Target, UPF0201 protein HYG87_01205 from Methanobacterium: MQCSLKVYTRVNPTEDPEKVKKAITNIFKPGEMEIGSSNITLHAGIDSLLKLKEDLEQRKIRSCARSVMKVQGNKISFMLSKQAALVDVVNLLESDSPLGELEVEITTSDVEGLLNWLAPDIEDDY

Starting nanobody (VHH): QVQLQESGGGTVQPGGSLKLSCSAAPERNASIYSMGWFRQAPGQEREFVAGIPWSDGDAYYADSVKGRFTISRDNAMNAVYLQMNSVKAEDTAVYYCAAILTIRTRGEERRKFYWGQGTQVTVSS

This is the structural model for those sequences.
């Protein structure tokens, strides 16, 4: 299964850029990082999602993750709390934060297949 | 792997205070990366409450508890504490200690998430 992963976040003036990088790498295996003057973007493939997949299972939040993840065409998008990511915790958010969270976008030709791989809802029979 | 031992749960009146404690006993090939607290109210998903990394001790909080709860750690005791102040009815939940360990095996590192058994906090009325 193939996909293109993009993770974007703002680096606010009061934040330590190394900690912001750590928030991303705690959740996603490192890929190609673009370091801007006030933001960081990770570009990666499906291998960078393996950690997130395991974290969703261990926290037993795969059903919640599916309800929060937005699908538009060939893209899946959601947000993760940057503060929780700093302690290696996946915390999915339903809406924007003015503080700039981790903005995750996954582009794939098989959205349903990727969702079922990343966050299978095996116990949801309804 | 690790055994997590929680204590301090109970009943508290609105506006009151309660302190939760959790200690970890990691195996020799493991070290604590971070510890923290989650909670789960009836019919709800578990939600993050607060976390503290072992590297620098800078605490992180969910928006719903900022200013009311304080997380702290004791590196020597491998322990984390949650001081709950100004509690509200919506704080009623089972509170779970959580630990993330770095486990080292044959030159490889893996991080693994562990749950405690949970302790009930009830805010009366």
């Amino acid at each position: 299964m193939q996909c293109s992963l993009k993770v974007y976040t703002r680096v606010n003036p009061t934040e330590d850029p190394e900690k912001v990088k750590k928030a991303i790498t705690n959740i996603f295996k490192p890929g190609e990082m673009e370091i801007g003057s006030s933001n960081i973007t990770l570009h990666a493939g499906i291998d960078s999602l393996l950690k997130l997949k395991e974290d969703l299972e261990q926290r037993k939040i795969r059903s919640c993750a599916r309800s929060v993840m937005k699908v538009q065409g060939n893209k899946i998008s959601f947000m993760l709390s940057k503060q929780a990511a700093l302690v290696d915790v996946v915390n999915l958010l339903e809406s924007d934060s003015p503080l700039g969270e981790l903005e995750v976008e996954i582009t794939t030709s098989d959205v349903e297949g990727l969702l079922n791989w990343l966050a299978p809802d095996i116990e949801d029979d309804y | 792997q690790v055994q997590l031992q929680e204590s301090g749960g109970g009943t508290v009146q609105p506006g009151g205070s309660l302190k939760l404690s959790c200690s970890a006993a990691p195996e020799r090939n493991a070290s604590i990366y971070s510890m923290g607290w989650f909670r789960q109210a009836p019919g709800q998903e578990r939600e993050f409450v607060a976390g503290i990394p072992w590297s620098d001790g800078d605490a992180y909080y969910a928006d719903s508890v900022k200013g009311r709860f304080t997380i702290s750690r004791d590196n020597a005791m491998n322990a984390v504490y949650l001081q709950m102040n100004s509690v509200k009815a919506e704080d009623t939940a089972v509170y779970y200690c959580a630990a993330i360990l770095t486990i080292r095996t044959r030159g490889e590192e893996r991080r693994k998430f562990y749950w405690g058994q949970g302790t009930q906090v009830t805010v009366s009325s």

The nanobody sits against target helices bearing K19, N26, D55, Q58, R59 and Q83 to V87, and the loop that continues through D88 and V89. All its CDRs make contact, and its framework residues F38 and F48 lie against V89 and V87, respectively. Numbering is sequential along each chain, rather than by an antibody scheme. All structures and binding effects here are computed, and none was measured.

Every edit is to the nanobody, and each variant is compared with the current lead, initially the starting design.

## Variant 1: I52V and R111E

I52 in CDR2 grazes target V87, while R111 in CDR3 forms a salt bridge with target D88. Computed binding goes down sharply, and no reliable pose emerges. Glutamate may repel D88, but the two edits cannot be separated.

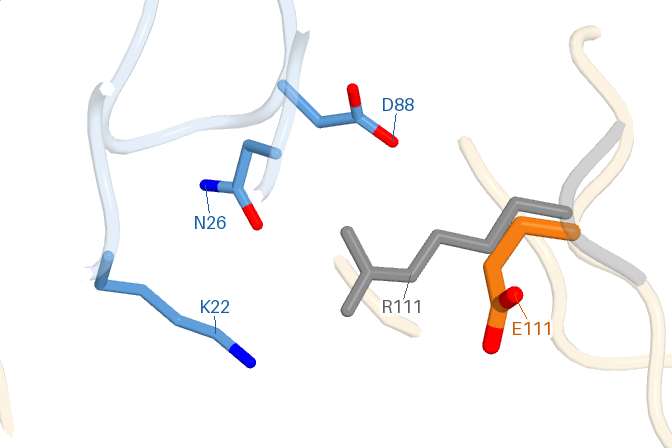
R111E overlaid on the earlier pose near target K22, N26 and D88, with the old side chain gray, the new one orange and target residues blue. Throughout, dashed lines are the polar contacts of just the one model drawn; the text counts only contacts that most of the models share.

## Variant 2: Y60W

Y60 in CDR2 rests against target Q83, L86 and V87. The calculation strongly disfavors tryptophan and leaves the pose uncertain. The larger ring may not fit this surface.

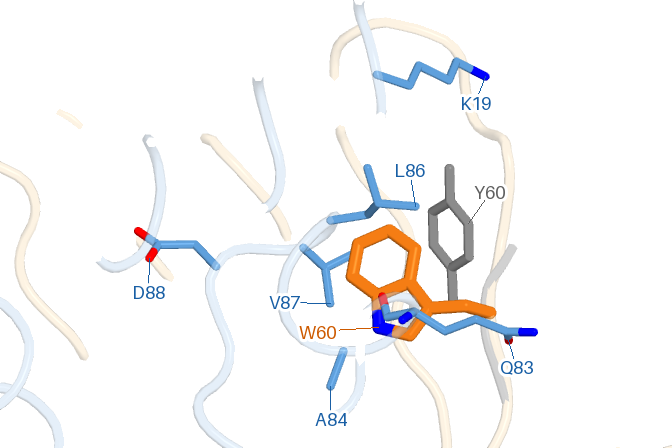
Y60W overlaid on the earlier pose, beside target Q83, L86 and V87.

## Variant 3: R111K

This edit shortens the CDR3 side chain paired with target D88 while keeping its charge. The modelled interaction gets weaker, with no dependable pose. Arginine's reach and broad hydrogen-bonding group may matter alongside its charge.

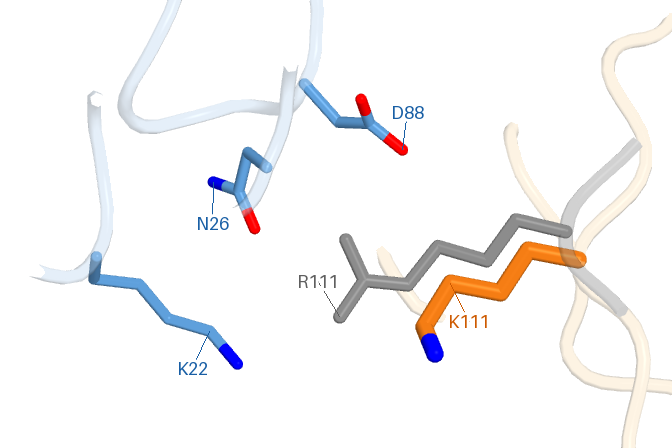
R111K overlaid on the earlier pose, near target N26 and D88.

## Variant 4: F113Y

F113 in CDR3 lies against target R59 and hydrogen-bonds through its backbone to Q58. Adding a hydroxyl is predicted to stabilize the complex greatly, and this variant becomes the current lead.

Y113 keeps those contacts, packs against target Q58 and V89, and hydrogen-bonds to the backbone of D88 and V90. The hydroxyl probably anchors the ring to that loop, outweighing the new proximity of nanobody R111 to the likewise positive target K51.

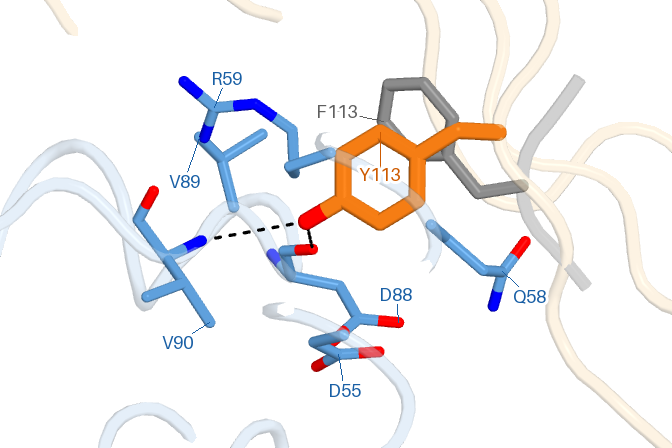
F113Y with target Q58, R59, D88, V89 and V90.

## Variant 5: D58Q

Nanobody D58, in CDR2, forms a salt bridge with target K19. With glutamine, computed binding falls steeply and the placement is unresolved. A neutral amide probably cannot replace the charge pairing.

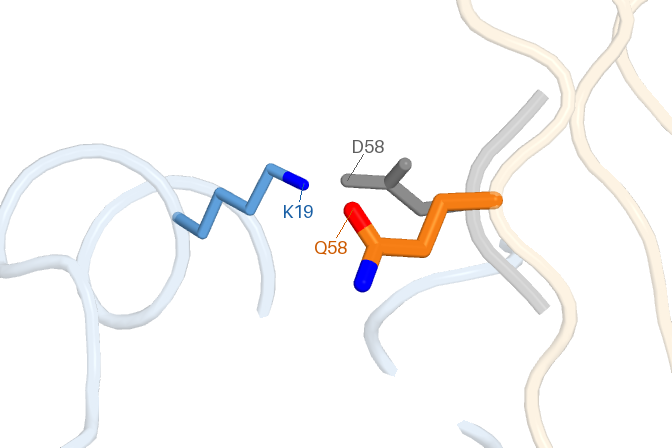
D58Q beside target K19.

## Variant 6: I52N and K112N

I52 brushes target V87, and K112 in CDR3 leans on target Q58. The pair is heavily disfavored by the calculation, which finds no convincing pose. Either asparagine could be responsible.

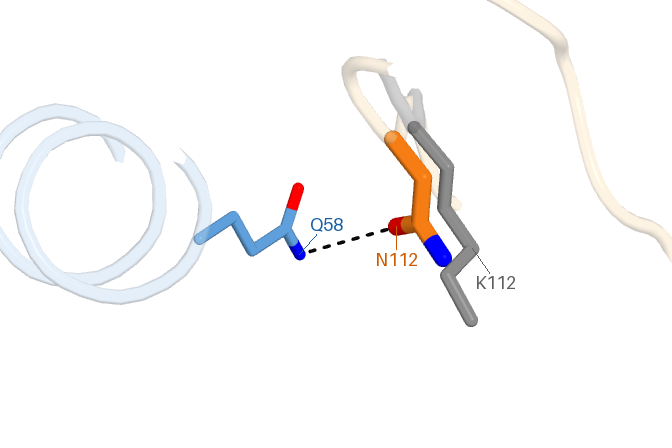
K112N beside target Q58.

## Variant 7: R111N

In the current lead, R111 packs and pairs with target D88, hydrogen-bonds to N26 and, through its backbone, to Q58, and lies near K51. The modelled interaction becomes much weaker and the pose uncertain. Asparagine lacks both the length and the charge that seem useful here.

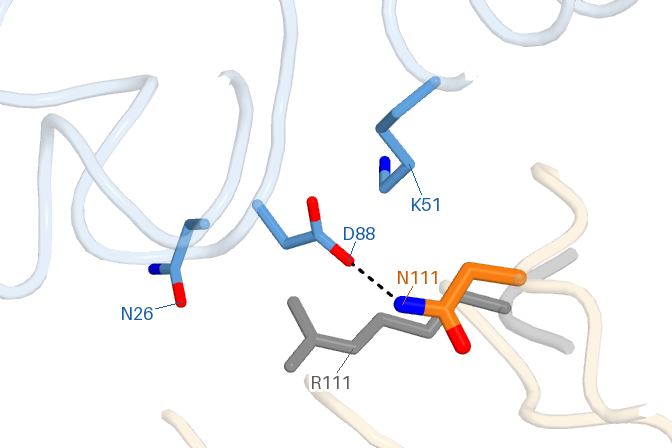
R111N with target N26, K51 and D88.

## Variant 8: D56Y

D56 in CDR2 also forms a salt bridge with target K19. Tyrosine is predicted to destabilize the complex severely, leaving no clear pose. Lost charge, added bulk or both may be to blame.

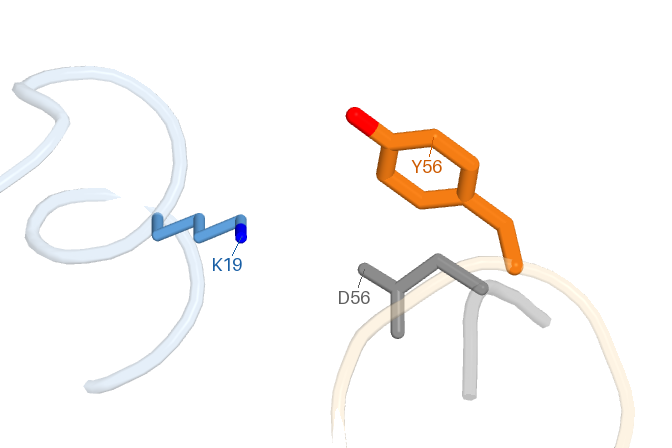
D56Y beside target K19.

## Variant 9: Y33L

Y33 in CDR1 hydrogen-bonds to target N26 and packs against D88. Computed binding goes down.

Leucine still touches D88 but cannot make the hydrogen bond. Nanobody R111 also loses its bond to N26, and Y113 its packing on V89, so the tyrosine may help organize neighboring contacts.

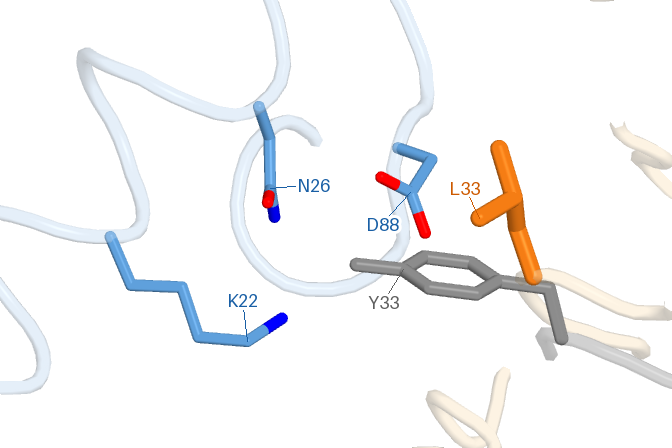
Y33L with target K22, N26 and D88.

## Variant 10: S34Y and K112T

S34 in CDR1 touches target V87 and hydrogen-bonds to its backbone, while K112 rests on target Q58. The calculation strongly disfavors this variant and cannot place it reliably. Tyrosine may crowd the serine's space, though the threonine could also contribute.

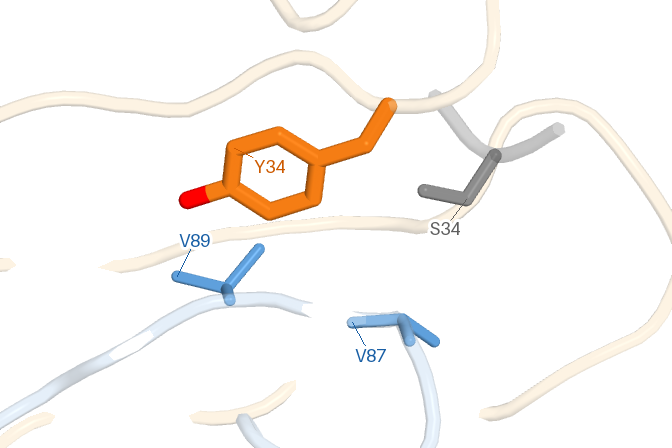
S34Y near target V87 and V89.

## Variant 11: D58N and Y60F

D58 pairs with target K19, and Y60 covers target Q83, L86 and V87. Despite the similar shapes of the replacements, the modelled interaction gets far weaker, with no trustworthy pose. Losing the charge would fit the D58Q result, but the missing hydroxyl is not tested alone.

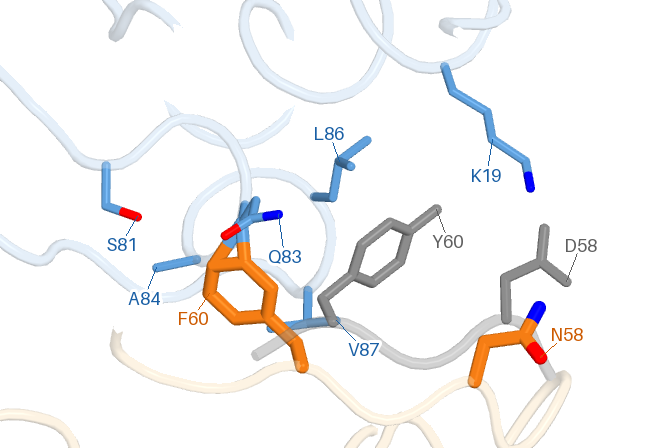
Y60F and D58N with target K19, Q83, L86 and V87.

## Variant 12: I100R

I100 in CDR3 packs against target D88. Arginine is favored by the calculation and joins Y113 in the current lead.

R100 keeps the packing, forms salt bridges with target D55 and D88, and hydrogen-bonds to the D88 backbone. Matching these acids appears to outweigh the nearby positive K51 and the loss of hydrogen bonds from R111 to N26 and from Y113 to the D88 backbone.

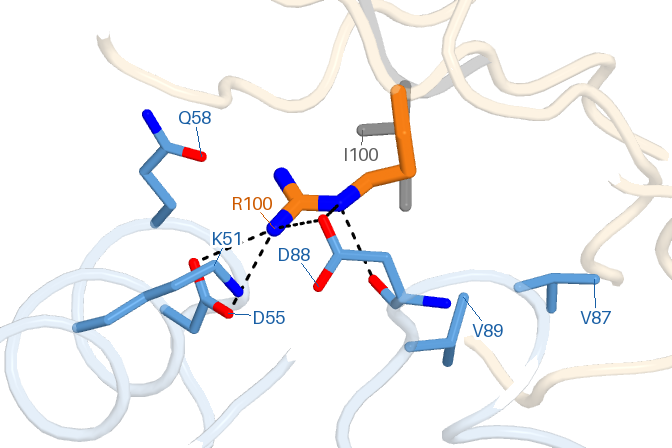
I100R with target K51, D55 and D88.

## Variant 13: R100E

This edit reverses the charge that bridges target D55 and D88. Computed binding drops greatly, and the pose is no longer well defined. Repulsion from both aspartates is a likely cause.

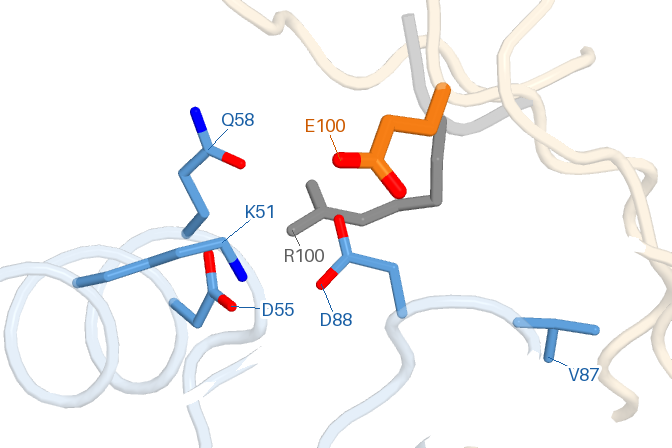
R100E overlaid on the earlier pose, near target K51, D55 and D88.

## Variant 14: R100H

Histidine now replaces the arginine paired with target D55 and D88. It is predicted to destabilize the complex substantially, and no firm pose is found. Shorter and mostly neutral, it probably cannot span the acids.

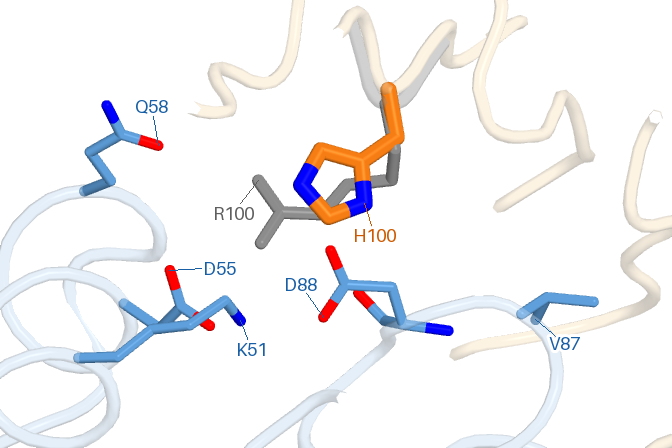
R100H overlaid on the earlier pose, near target D55 and D88.

## Variant 15: G51E and R111K

Nanobody G51, in CDR2, makes only glancing contact with target V87, and R111 pairs with target D88 near K51. The modelled interaction weakens greatly, without a credible pose. R111K was already disfavored alone in an earlier design, and glutamate may add crowding, but their shares are unknown.

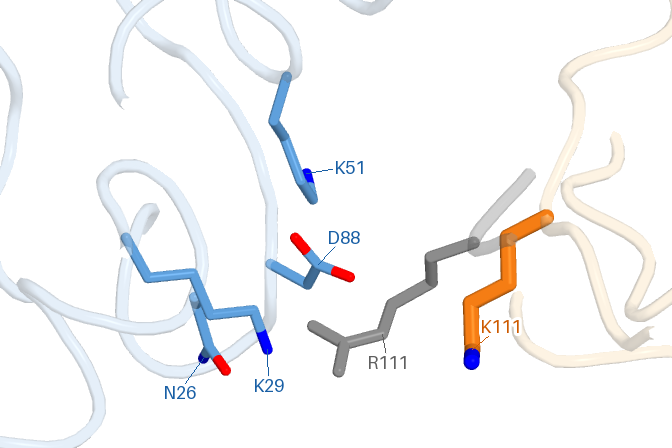
R111K with target N26, K51 and D88.

## Variant 16: R111N

This edit returns with R100 present, while R111 still packs and pairs with target D88. Again, computed binding goes down sharply.

N111 hydrogen-bonds to D88, but the salt bridge is gone, and nanobody Y113 loses its bond to the target V90 backbone. R100 apparently does not make R111 dispensable.

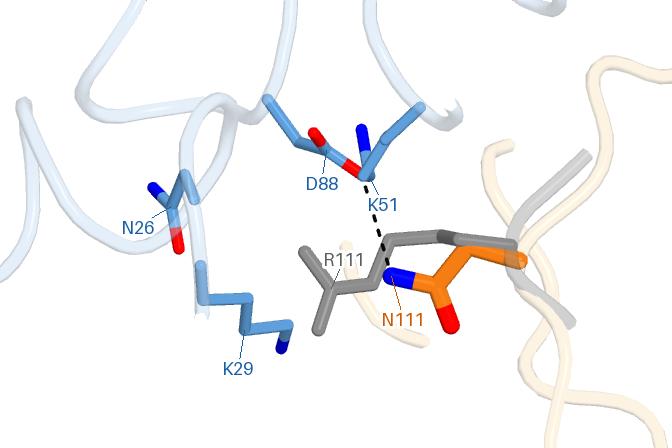
R111N near target N26, K51 and D88.

## Variant 17: R28G and E108G

Neither R28 in CDR1 nor E108 in CDR3 touches the target consistently. Together the edits are predicted to stabilize the complex, and this variant becomes the current lead.

The glycines make no lasting contact either. Elsewhere, framework D63 gains a hydrogen bond to target S97, and framework K66 packs against target L99. Altered loop flexibility might let the nanobody settle differently, but contacts at the edited positions do not explain the gain, and neither edit can be credited alone.

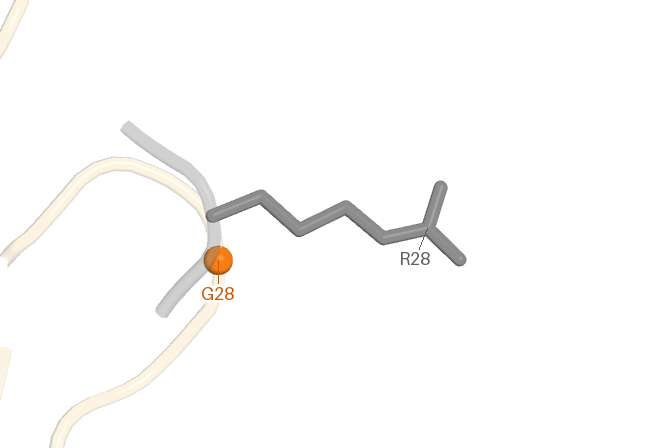
R28G, with no target residue close enough to be drawn.

## What this target wants

The best design overall carries F113Y, I100R, R28G and E108G: QVQLQESGGGTVQPGGSLKLSCSAAPEGNASIYSMGWFRQAPGQEREFVAGIPWSDGDAYYADSVKGRFTISRDNAMNAVYLQMNSVKAEDTAVYYCAARLTIRTRGGERRKYYWGQGTQVTVSS

The calculation strongly favors it over the start and models its interface with confidence.

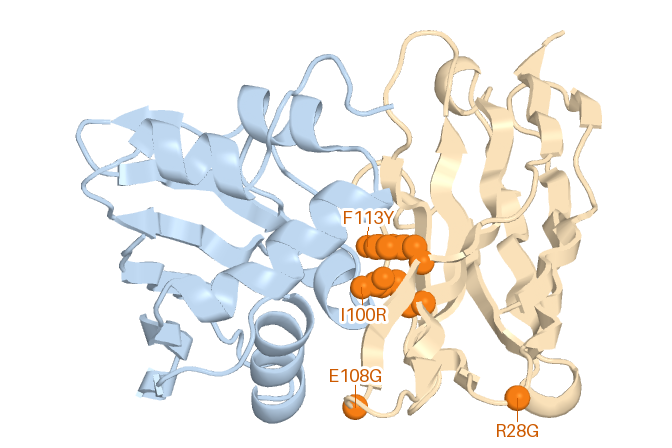
The final complex, with the target pale blue, the nanobody pale orange and side chains that differ from the start as orange spheres.

The predictions favor arginines at nanobody positions 100 and 111, both pairing with target D88 and R100 also reaching D55. They favor tyrosine at 113, against target Q58 and R59, although its hydrogen bonds to the target loop do not persist in the final model. In CDR2, they favor aspartates at 56 and 58 facing target K19.

Around target V87, the modelled interface uses a small hydrogen-bonding S34, the ring of Y60, and packing from P53 and F48. Nanobody Y33 supplies a hydrogen bond to target N26. Glycines at 28 and 108 are favored as a pair, for uncertain reasons.

The predictions argue against shortening either arginine or reversing its charge, removing the acids beside target K19, enlarging Y60 to tryptophan, or replacing Y33 with leucine. Edits at nanobody positions 34, 51, 52 and 112 are disfavored only in combinations, so their individual requirements remain open.